Engineer: The target is an EthD domain-containing protein from Herpotrichiellaceae.

Target sequence: MSLQKVDRISILCKRKPGISEDEFHNYWANHHGPLCQELLCKYGIIKYNQFHITPEYKDKLAAFGVQAPSYDGMAEFLVHRFEDMVTFFTAPEYLEKIRPDELKFVDQDTIIFLAGVDYVVVDNNKPVVHKGDSAFSDRRMKNIYPSKL

Starting minibinder: MSELETLAGIFVFQLIQRGESVEEVREAAREFLNDRELLKRELREAFKDVEDVDELVDYVFERFRRLVR

Predicted complex (target, then binder):
Amino acid sequence: MSLQKVDRISILCKRKPGISEDEFHNYWANHHGPLCQELLCKYGIIKYNQFHITPEYKDKLAAFGVQAPSYDGMAEFLVHRFEDMVTFFTAPEYLEKIRPDELKFVDQDTIIFLAGVDYVVVDNNKPVVHKGDSAFSDRRMKNIYPSKL
Amino acid sequence: MSELETLAGIFVFQLIQRGESVEEVREAAREFLNDRELLKRELREAFKDVEDVDELVDYVFERFRRLVR
Repeated sequence: MSLQKVDRISILCKRKPGISEDEFHNYWANHHGPLCQELLCKYGIIKYNQFHITPEYKDKLAAFGVQAPSYDGMAEFLVHRFEDMVTFFTAPEYLEKIRPDELKFVDQDTIIFLAGVDYVVVDNNKPVVHKGDSAFSDRRMKNIYPSKL
Repeated sequence: MSELETLAGIFVFQLIQRGESVEEVREAAREFLNDRELLKRELREAFKDVEDVDELVDYVFERFRRLVR
């Protein structure tokens, strides 16, 4: 059994002021998502997932007594390398087609980028064994970046 | 992708995210394309101790040329 090492980029956001939760989720799923599909495939994105934080689930968490940030969605990307996301987000097609559409429904002041690696412990209801070379190590300790970005 | 190519991508990514329109981004890119010394200064300020800033400029120019077509 071999484990695929992938990077995850996640983007949390709130809906643009002035639109309803129904408008945000409908537009994101039914318009923005399809708009992105071809370009995401062209740039080798392994998986693009929309995590919709709907009023029903906000209510469920509140009833459960759990504290959570007030966000409306999280876009999730799995890529082979972090640089694949940099390439996608700097592509001419992204600038021309995707970025203007994001500005229509996302509150830009609330966007938070998260980047990291997935470390799967249980998959499809089964334990994942990590031994030897598959044991977690911080691969970023080998990449020394310039003193500022 | 080299470390310099990655830094160039990060710089361009930040420019795109700051822009409020396609034309605003393209105007900024054209300004840099027409003023190499301005771009060099901005890159030195953004990325401390870059050994070959001229090579970094060339990578950024390549990306900008694609954006302004």

Analyst: Every structure and binding effect here is a computer prediction, not a measurement.

Engineer: Is there any binding benefit from T6→L/V22→A?

Analyst: Yes, a predicted benefit. On the binder's first helix, T6 only grazes the target's E83, whereas L6 rests against its V86. On the second helix, A22 keeps the contact V22 makes with the target's L95. Pairing leucine with a nonpolar valine plausibly helps, though the mutations aren't separated. This mutant becomes the parent.

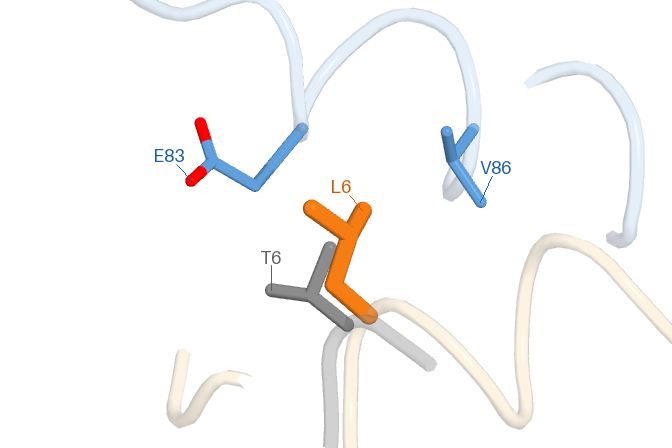
T6→L near the target's E83 and V86, with the old side chain gray, the new one orange and target residues blue. These views use one predicted model apiece and draw its polar contacts as dashes; the text goes by what most predictions agree on, which may be fewer bonds.

Engineer: Would M1→R/G9→N/I10→L/F13→K hurt the binder's grip on the target?

Analyst: Yes, predicted binding weakens sharply, and the mutant has no reliable placement on the target. In the parent, M1 touches the target's E83, G9 and I10 skim its V86, and F13 lies against its F89 and F113. A charged lysine beside those aromatic rings is one suspect, but any of the mutations could contribute.

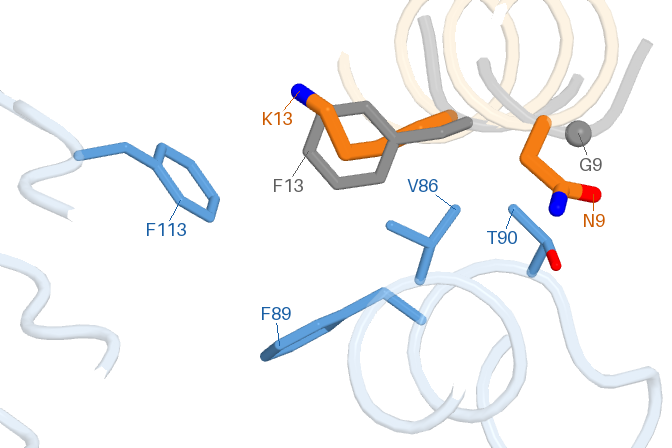
F13→K and G9→N, with the target's V86, F89, T90 and F113.

Engineer: Does G19→L/A22→F bring about stronger binding than the parent's?

Analyst: No, predicted binding is far weaker, again without a trustworthy bound arrangement. The binder's G19 sits in a loop just within reach of the target's R99, and A22 meets the target's L95. Leucine may restrict a turn that suits glycine, or phenylalanine may be too large for alanine's space.

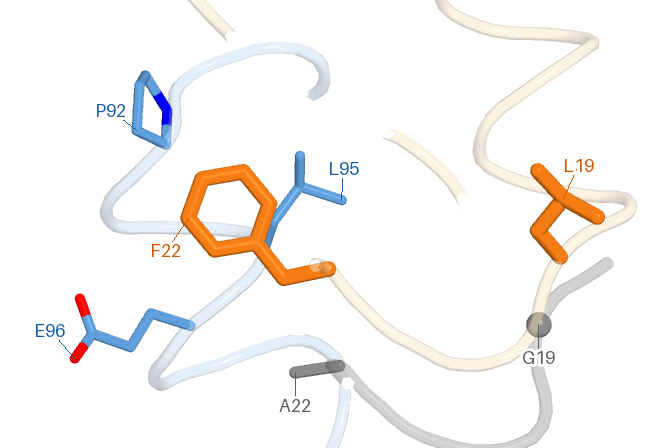
A22→F and G19→L, with the target's P92, L95 and E96.

Engineer: Does F13→L/E20→L improve complementarity at the interface?

Analyst: No, modelled binding worsens. L13 still meets the target's F89, but trades F113 for T90. In the loop, E20 brushes the target's L103, while L20 finds no lasting partner. The binder moves, and its I16 leaves the target's Y94. Losing the ring that reaches F113 may be the cost, though E20→L could share the blame.

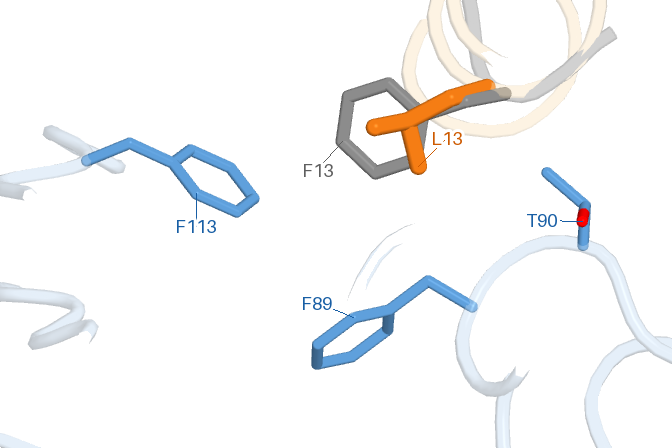
F13→L, with the target's F89, T90 and F113.

Engineer: What is the expected binding outcome of Q17→F?

Analyst: Probably much diminished binding. Q17, on the first helix, hydrogen-bonds to the target's Y94 and R99. F17 keeps the backbone bond to R99 and lies against F89, R99 and F113, but cannot make the side-chain bonds. The binder is displaced, with V12, I16 and V25 losing the target's T90, Y94 and L95, respectively. The binder's F13 already occupies the F89 and F113 surface, so the rings may be competing.

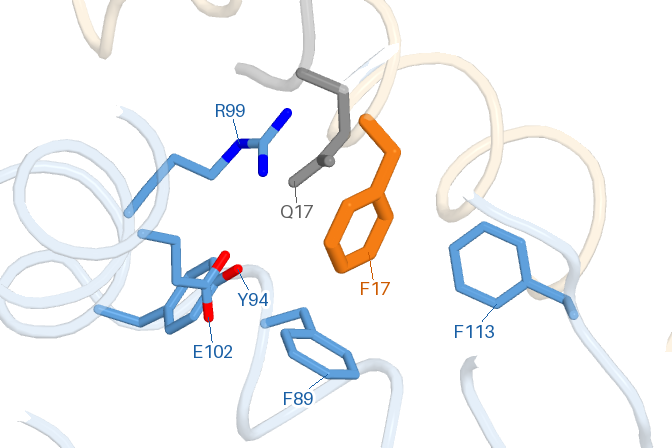
Q17→F, with the target's F89, Y94, R99, E102 and F113.

Engineer: Does A22→L offer any binding benefit?

Analyst: None. It's a large predicted liability. L22 keeps the contact with the target's L95 and extends to E96, but the binder's I16 loses the target's Y94. The longer side chain probably props the binder away from its close fit.

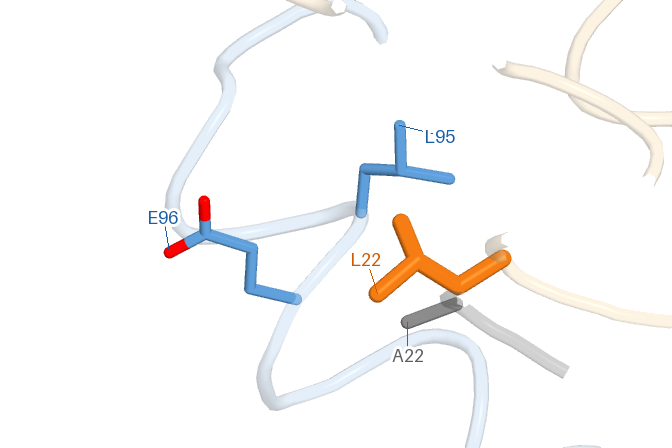
A22→L, with the target's L95 and E96.

Engineer: Would R63→Y loosen the binder's hold?

Analyst: No, it is predicted to improve it. On the fourth helix, R63 hydrogen-bonds to the target's T90, whereas Y63 lays its ring against that residue. The binder's L6 also gains contact with the target's E83. A fairly rigid ring may cover threonine's methyl group better than a flexible, charged arginine does. This mutant is the new parent.

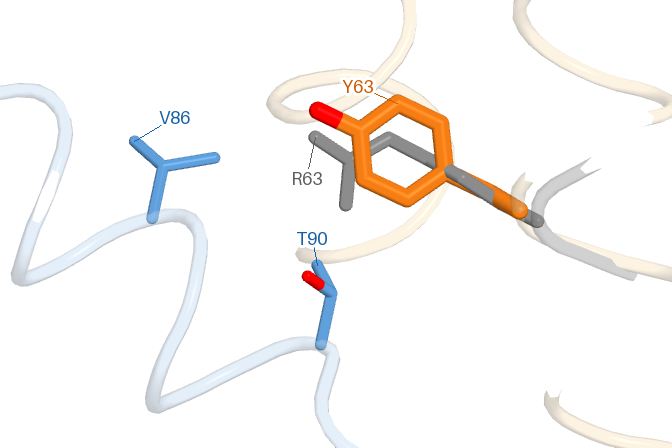
R63→Y, with the target's V86 and T90.

Engineer: With Y63 in place, does Q17→F give stronger binding than the parent's?

Analyst: No, computed binding falls steeply. F17 touches the target's F89, Y94, R99 and F113, again giving up glutamine's side-chain hydrogen bonds. The binder slides: F13 picks up the target's F82 and M85, M1 trades E83 for F82, and L6 loses E83 and V86. That again suggests crowding between the binder's F13 and F17, a helical turn apart.

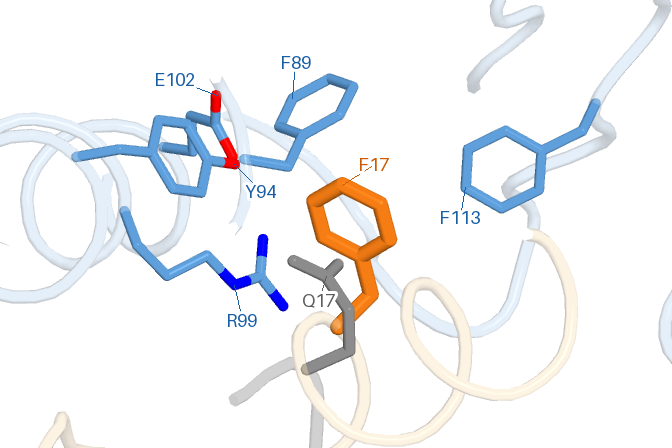
Q17→F, with the target's F89, Y94, R99, E102 and F113.

Engineer: Does F13→A/Q17→F/R26→K/V50→I make for a better fit?

Analyst: Yes, predicted binding improves. A13 only skims the target's F89 and T90, while F17 takes over F89 and F113, meets Y94 and keeps the backbone bond to R99. On the second helix, K26 preserves arginine's salt bridge to the target's E96 and adds contact with L95. Loop position 50 stays off the target, and the binder's I16 loses the target's T90.

Since Q17→F alone is harmful, my inference is that shrinking residue 13 makes room for the ring, although K26 and I50 may also contribute. All four mutations pass into the new parent.

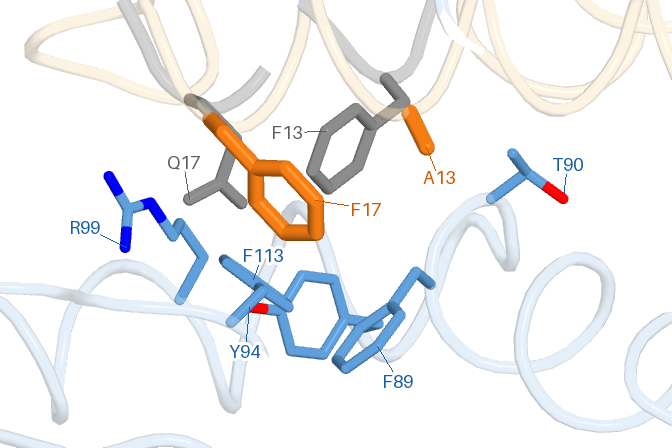
Q17→F and F13→A, with the target's F89, T90, Y94, R99 and F113.

Engineer: What should we expect from E24→A/A28→M?

Analyst: Probably unchanged binding. Both positions are on the binder's second helix, and neither engages the target before or after. The binder's Q14 gains a hydrogen bond to the backbone of the target's K148, without evident benefit. The parent stays.

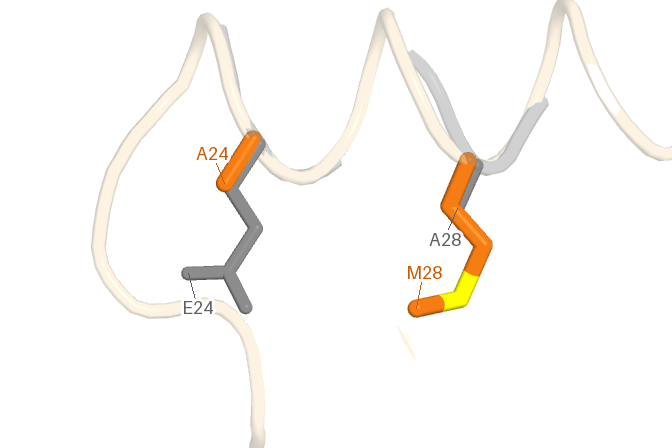
E24→A and A28→M, with no target residue close enough to draw.

Engineer: Is anything gained from A28→M/K48→P?

Analyst: No benefit and no harm in the prediction. Neither position holds on to the target in either form, and the binder's loop at 48 apparently tolerates proline's restricted backbone.

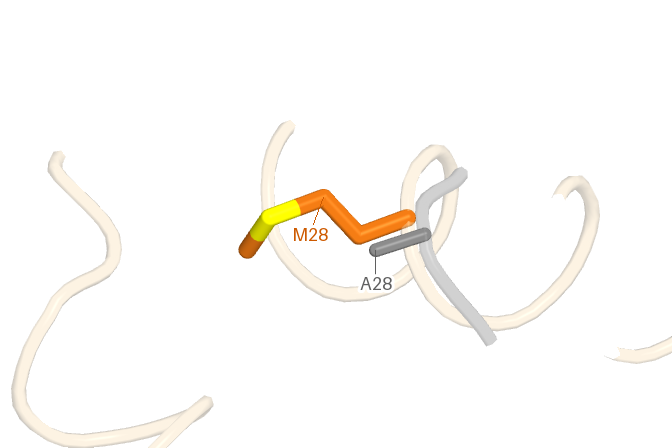
A28→M, with no target residue near enough to show.

Engineer: Would F17→R/N34→R/I50→V/F64→L weaken the grip?

Analyst: No, predicted binding holds about steady. R17 gives up the ring's contact with the target's F89, but still touches F113, hydrogen-bonds to Y94 and keeps the backbone bond to R99. The binder's I16 regains the target's T90. These gains may offset both the lost ring and the placing of a positive charge beside R99. The other mutations lie off the interface, and the parent is kept.

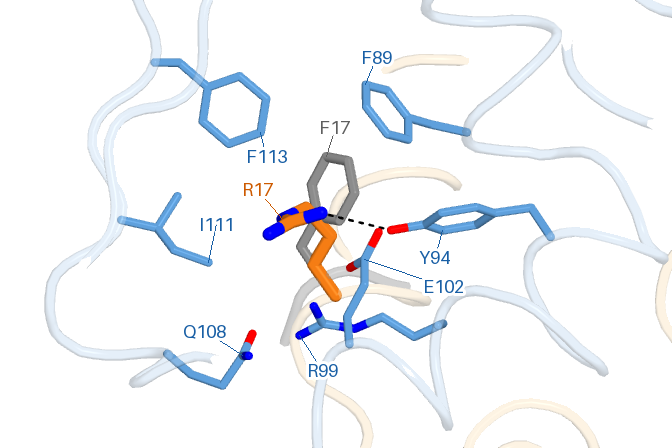
F17→R, with target residues including F89, Y94, R99, E102 and F113.

Engineer: Does A28→M on its own bind more strongly than the parent?

Analyst: No, its modelled binding roughly matches the parent's. Like alanine, methionine here makes no persistent contact with the target, so its extra nonpolar surface seems to go unused.

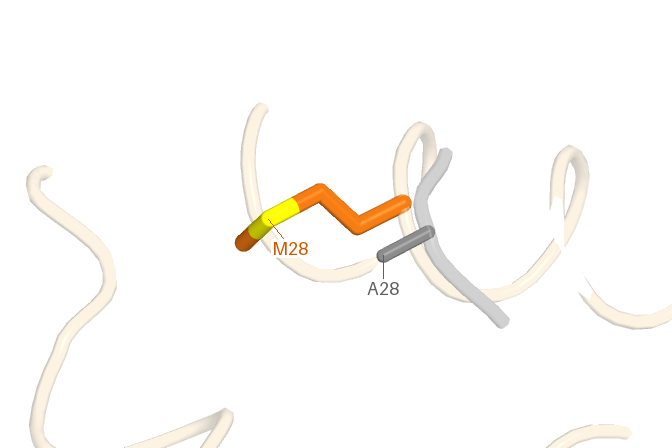
A28→M, with no target residue within drawing range.

Engineer: Does V25→Y improve complementarity with the target?

Analyst: No, predicted binding is much worse. On the second helix, Y25 touches the target's L95 as valine does, but the binder's A22 and K26 both lose L95, and I16 leaves the target's Y94 for R99. The binder's I10 also reaches the target's F82. The bulky ring likely wedges its neighbors away from the leucine they share.

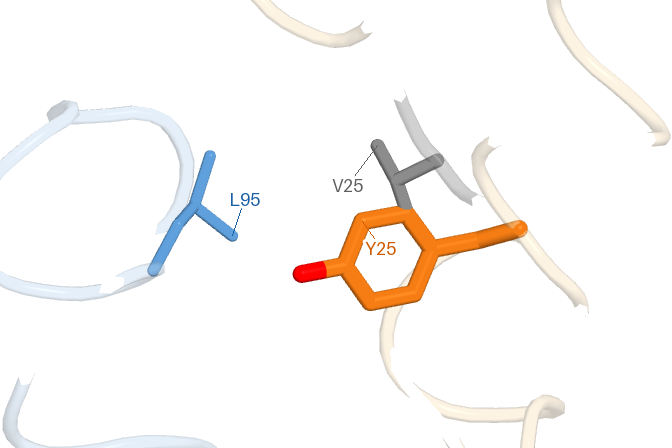
V25→Y, with the target's L95.

Engineer: What binding outcome is expected for L4→N?

Analyst: Probably little change. Position 4 is on the binder's first helix, but neither residue engages the target, which may be why a polar replacement is tolerated.

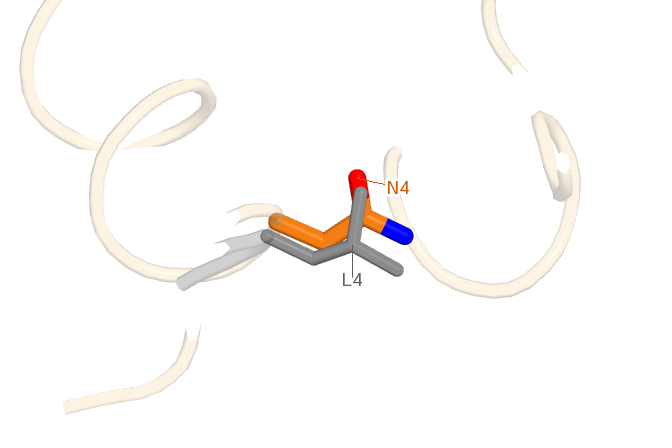
L4→N, with no target residue close enough to appear.

Engineer: Any binding benefit from L7→M/A22→F?

Analyst: None. It's a major liability in the prediction. Unlike L7, M7 reaches the target, at I144, as does the binder's F47. F22 meets the target's L95 and E96, but the binder's K26 loses both L95 and its salt bridge to E96. The effect of M7 isn't isolated, yet the result resembles A22→L and points to too much bulk at 22.

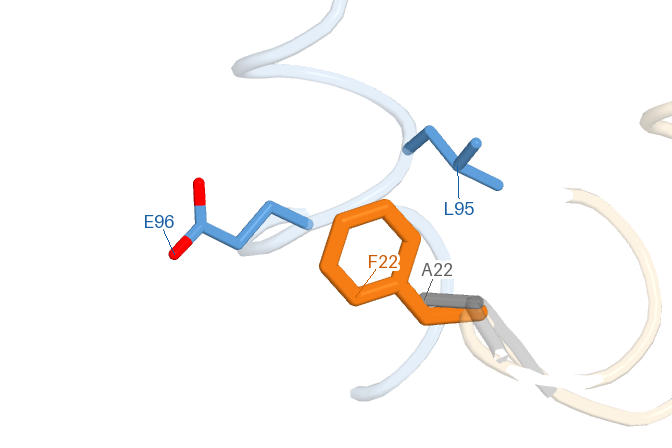
A22→F, with the target's L95 and E96.

Engineer: Would V60→T cost the binder any grip?

Analyst: No, binding is expected to stay about level. This swaps a methyl for a hydroxyl on the fourth helix, keeping a similar shape, and neither residue has a lasting target contact.

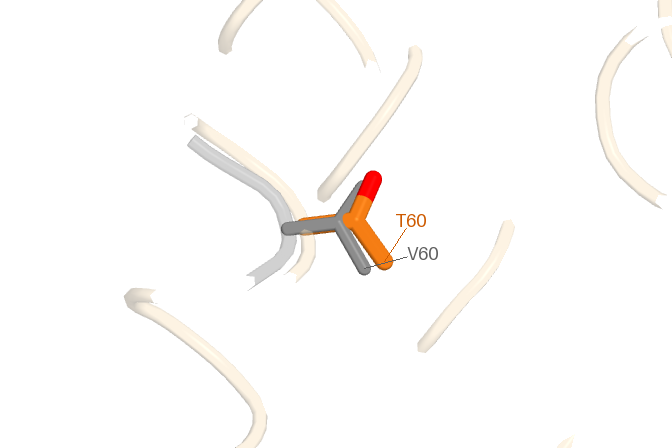
V60→T, with no target residue nearby to draw.

Engineer: Which design comes out best overall?

Analyst: The one carrying T6→L/F13→A/Q17→F/V22→A/R26→K/V50→I/R63→Y. Its predicted binding is far better than the starting design's, and its interface is modelled with confidence.

Final sequence: MSELELLAGIFVAQLIFRGESAEEVKEAAREFLNDRELLKRELREAFKDIEDVDELVDYVFEYFRRLVR

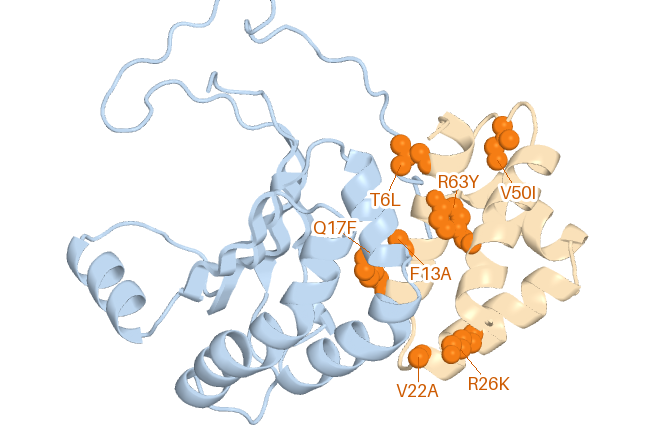
The whole final complex, with the target pale blue, the binder pale orange and side chains that differ from the start as orange spheres.

Engineer: So what does this target want from a binder?

Analyst: The predictions favor mostly nonpolar coverage of its helical surface. The binder's M1 and L6 meet the target's E83, with L6 also on V86. Valine at 12 and tyrosine at 63 cover T90, isoleucine at 16 spans Y94 and L95, and leucine at 67 meets P92 and L95.

The target's F89 and F113 appear to have room for a single ring. The best design supplies it from 17, with alanine at 13 and a backbone hydrogen bond to the target's R99, though a mutant with arginine at 17 does about as well. Around the target's L95, the predictions favor compact residues, alanine at 22 and valine at 25, beside a positive residue at 26 that pairs with E96.

They disfavor phenylalanine at both 13 and 17, leucine or phenylalanine at 22, and tyrosine at 25, where added bulk appears to dislodge existing contacts. The mutations tried at 4, 24, 28, 48 and 60, away from the interface, make little predicted difference.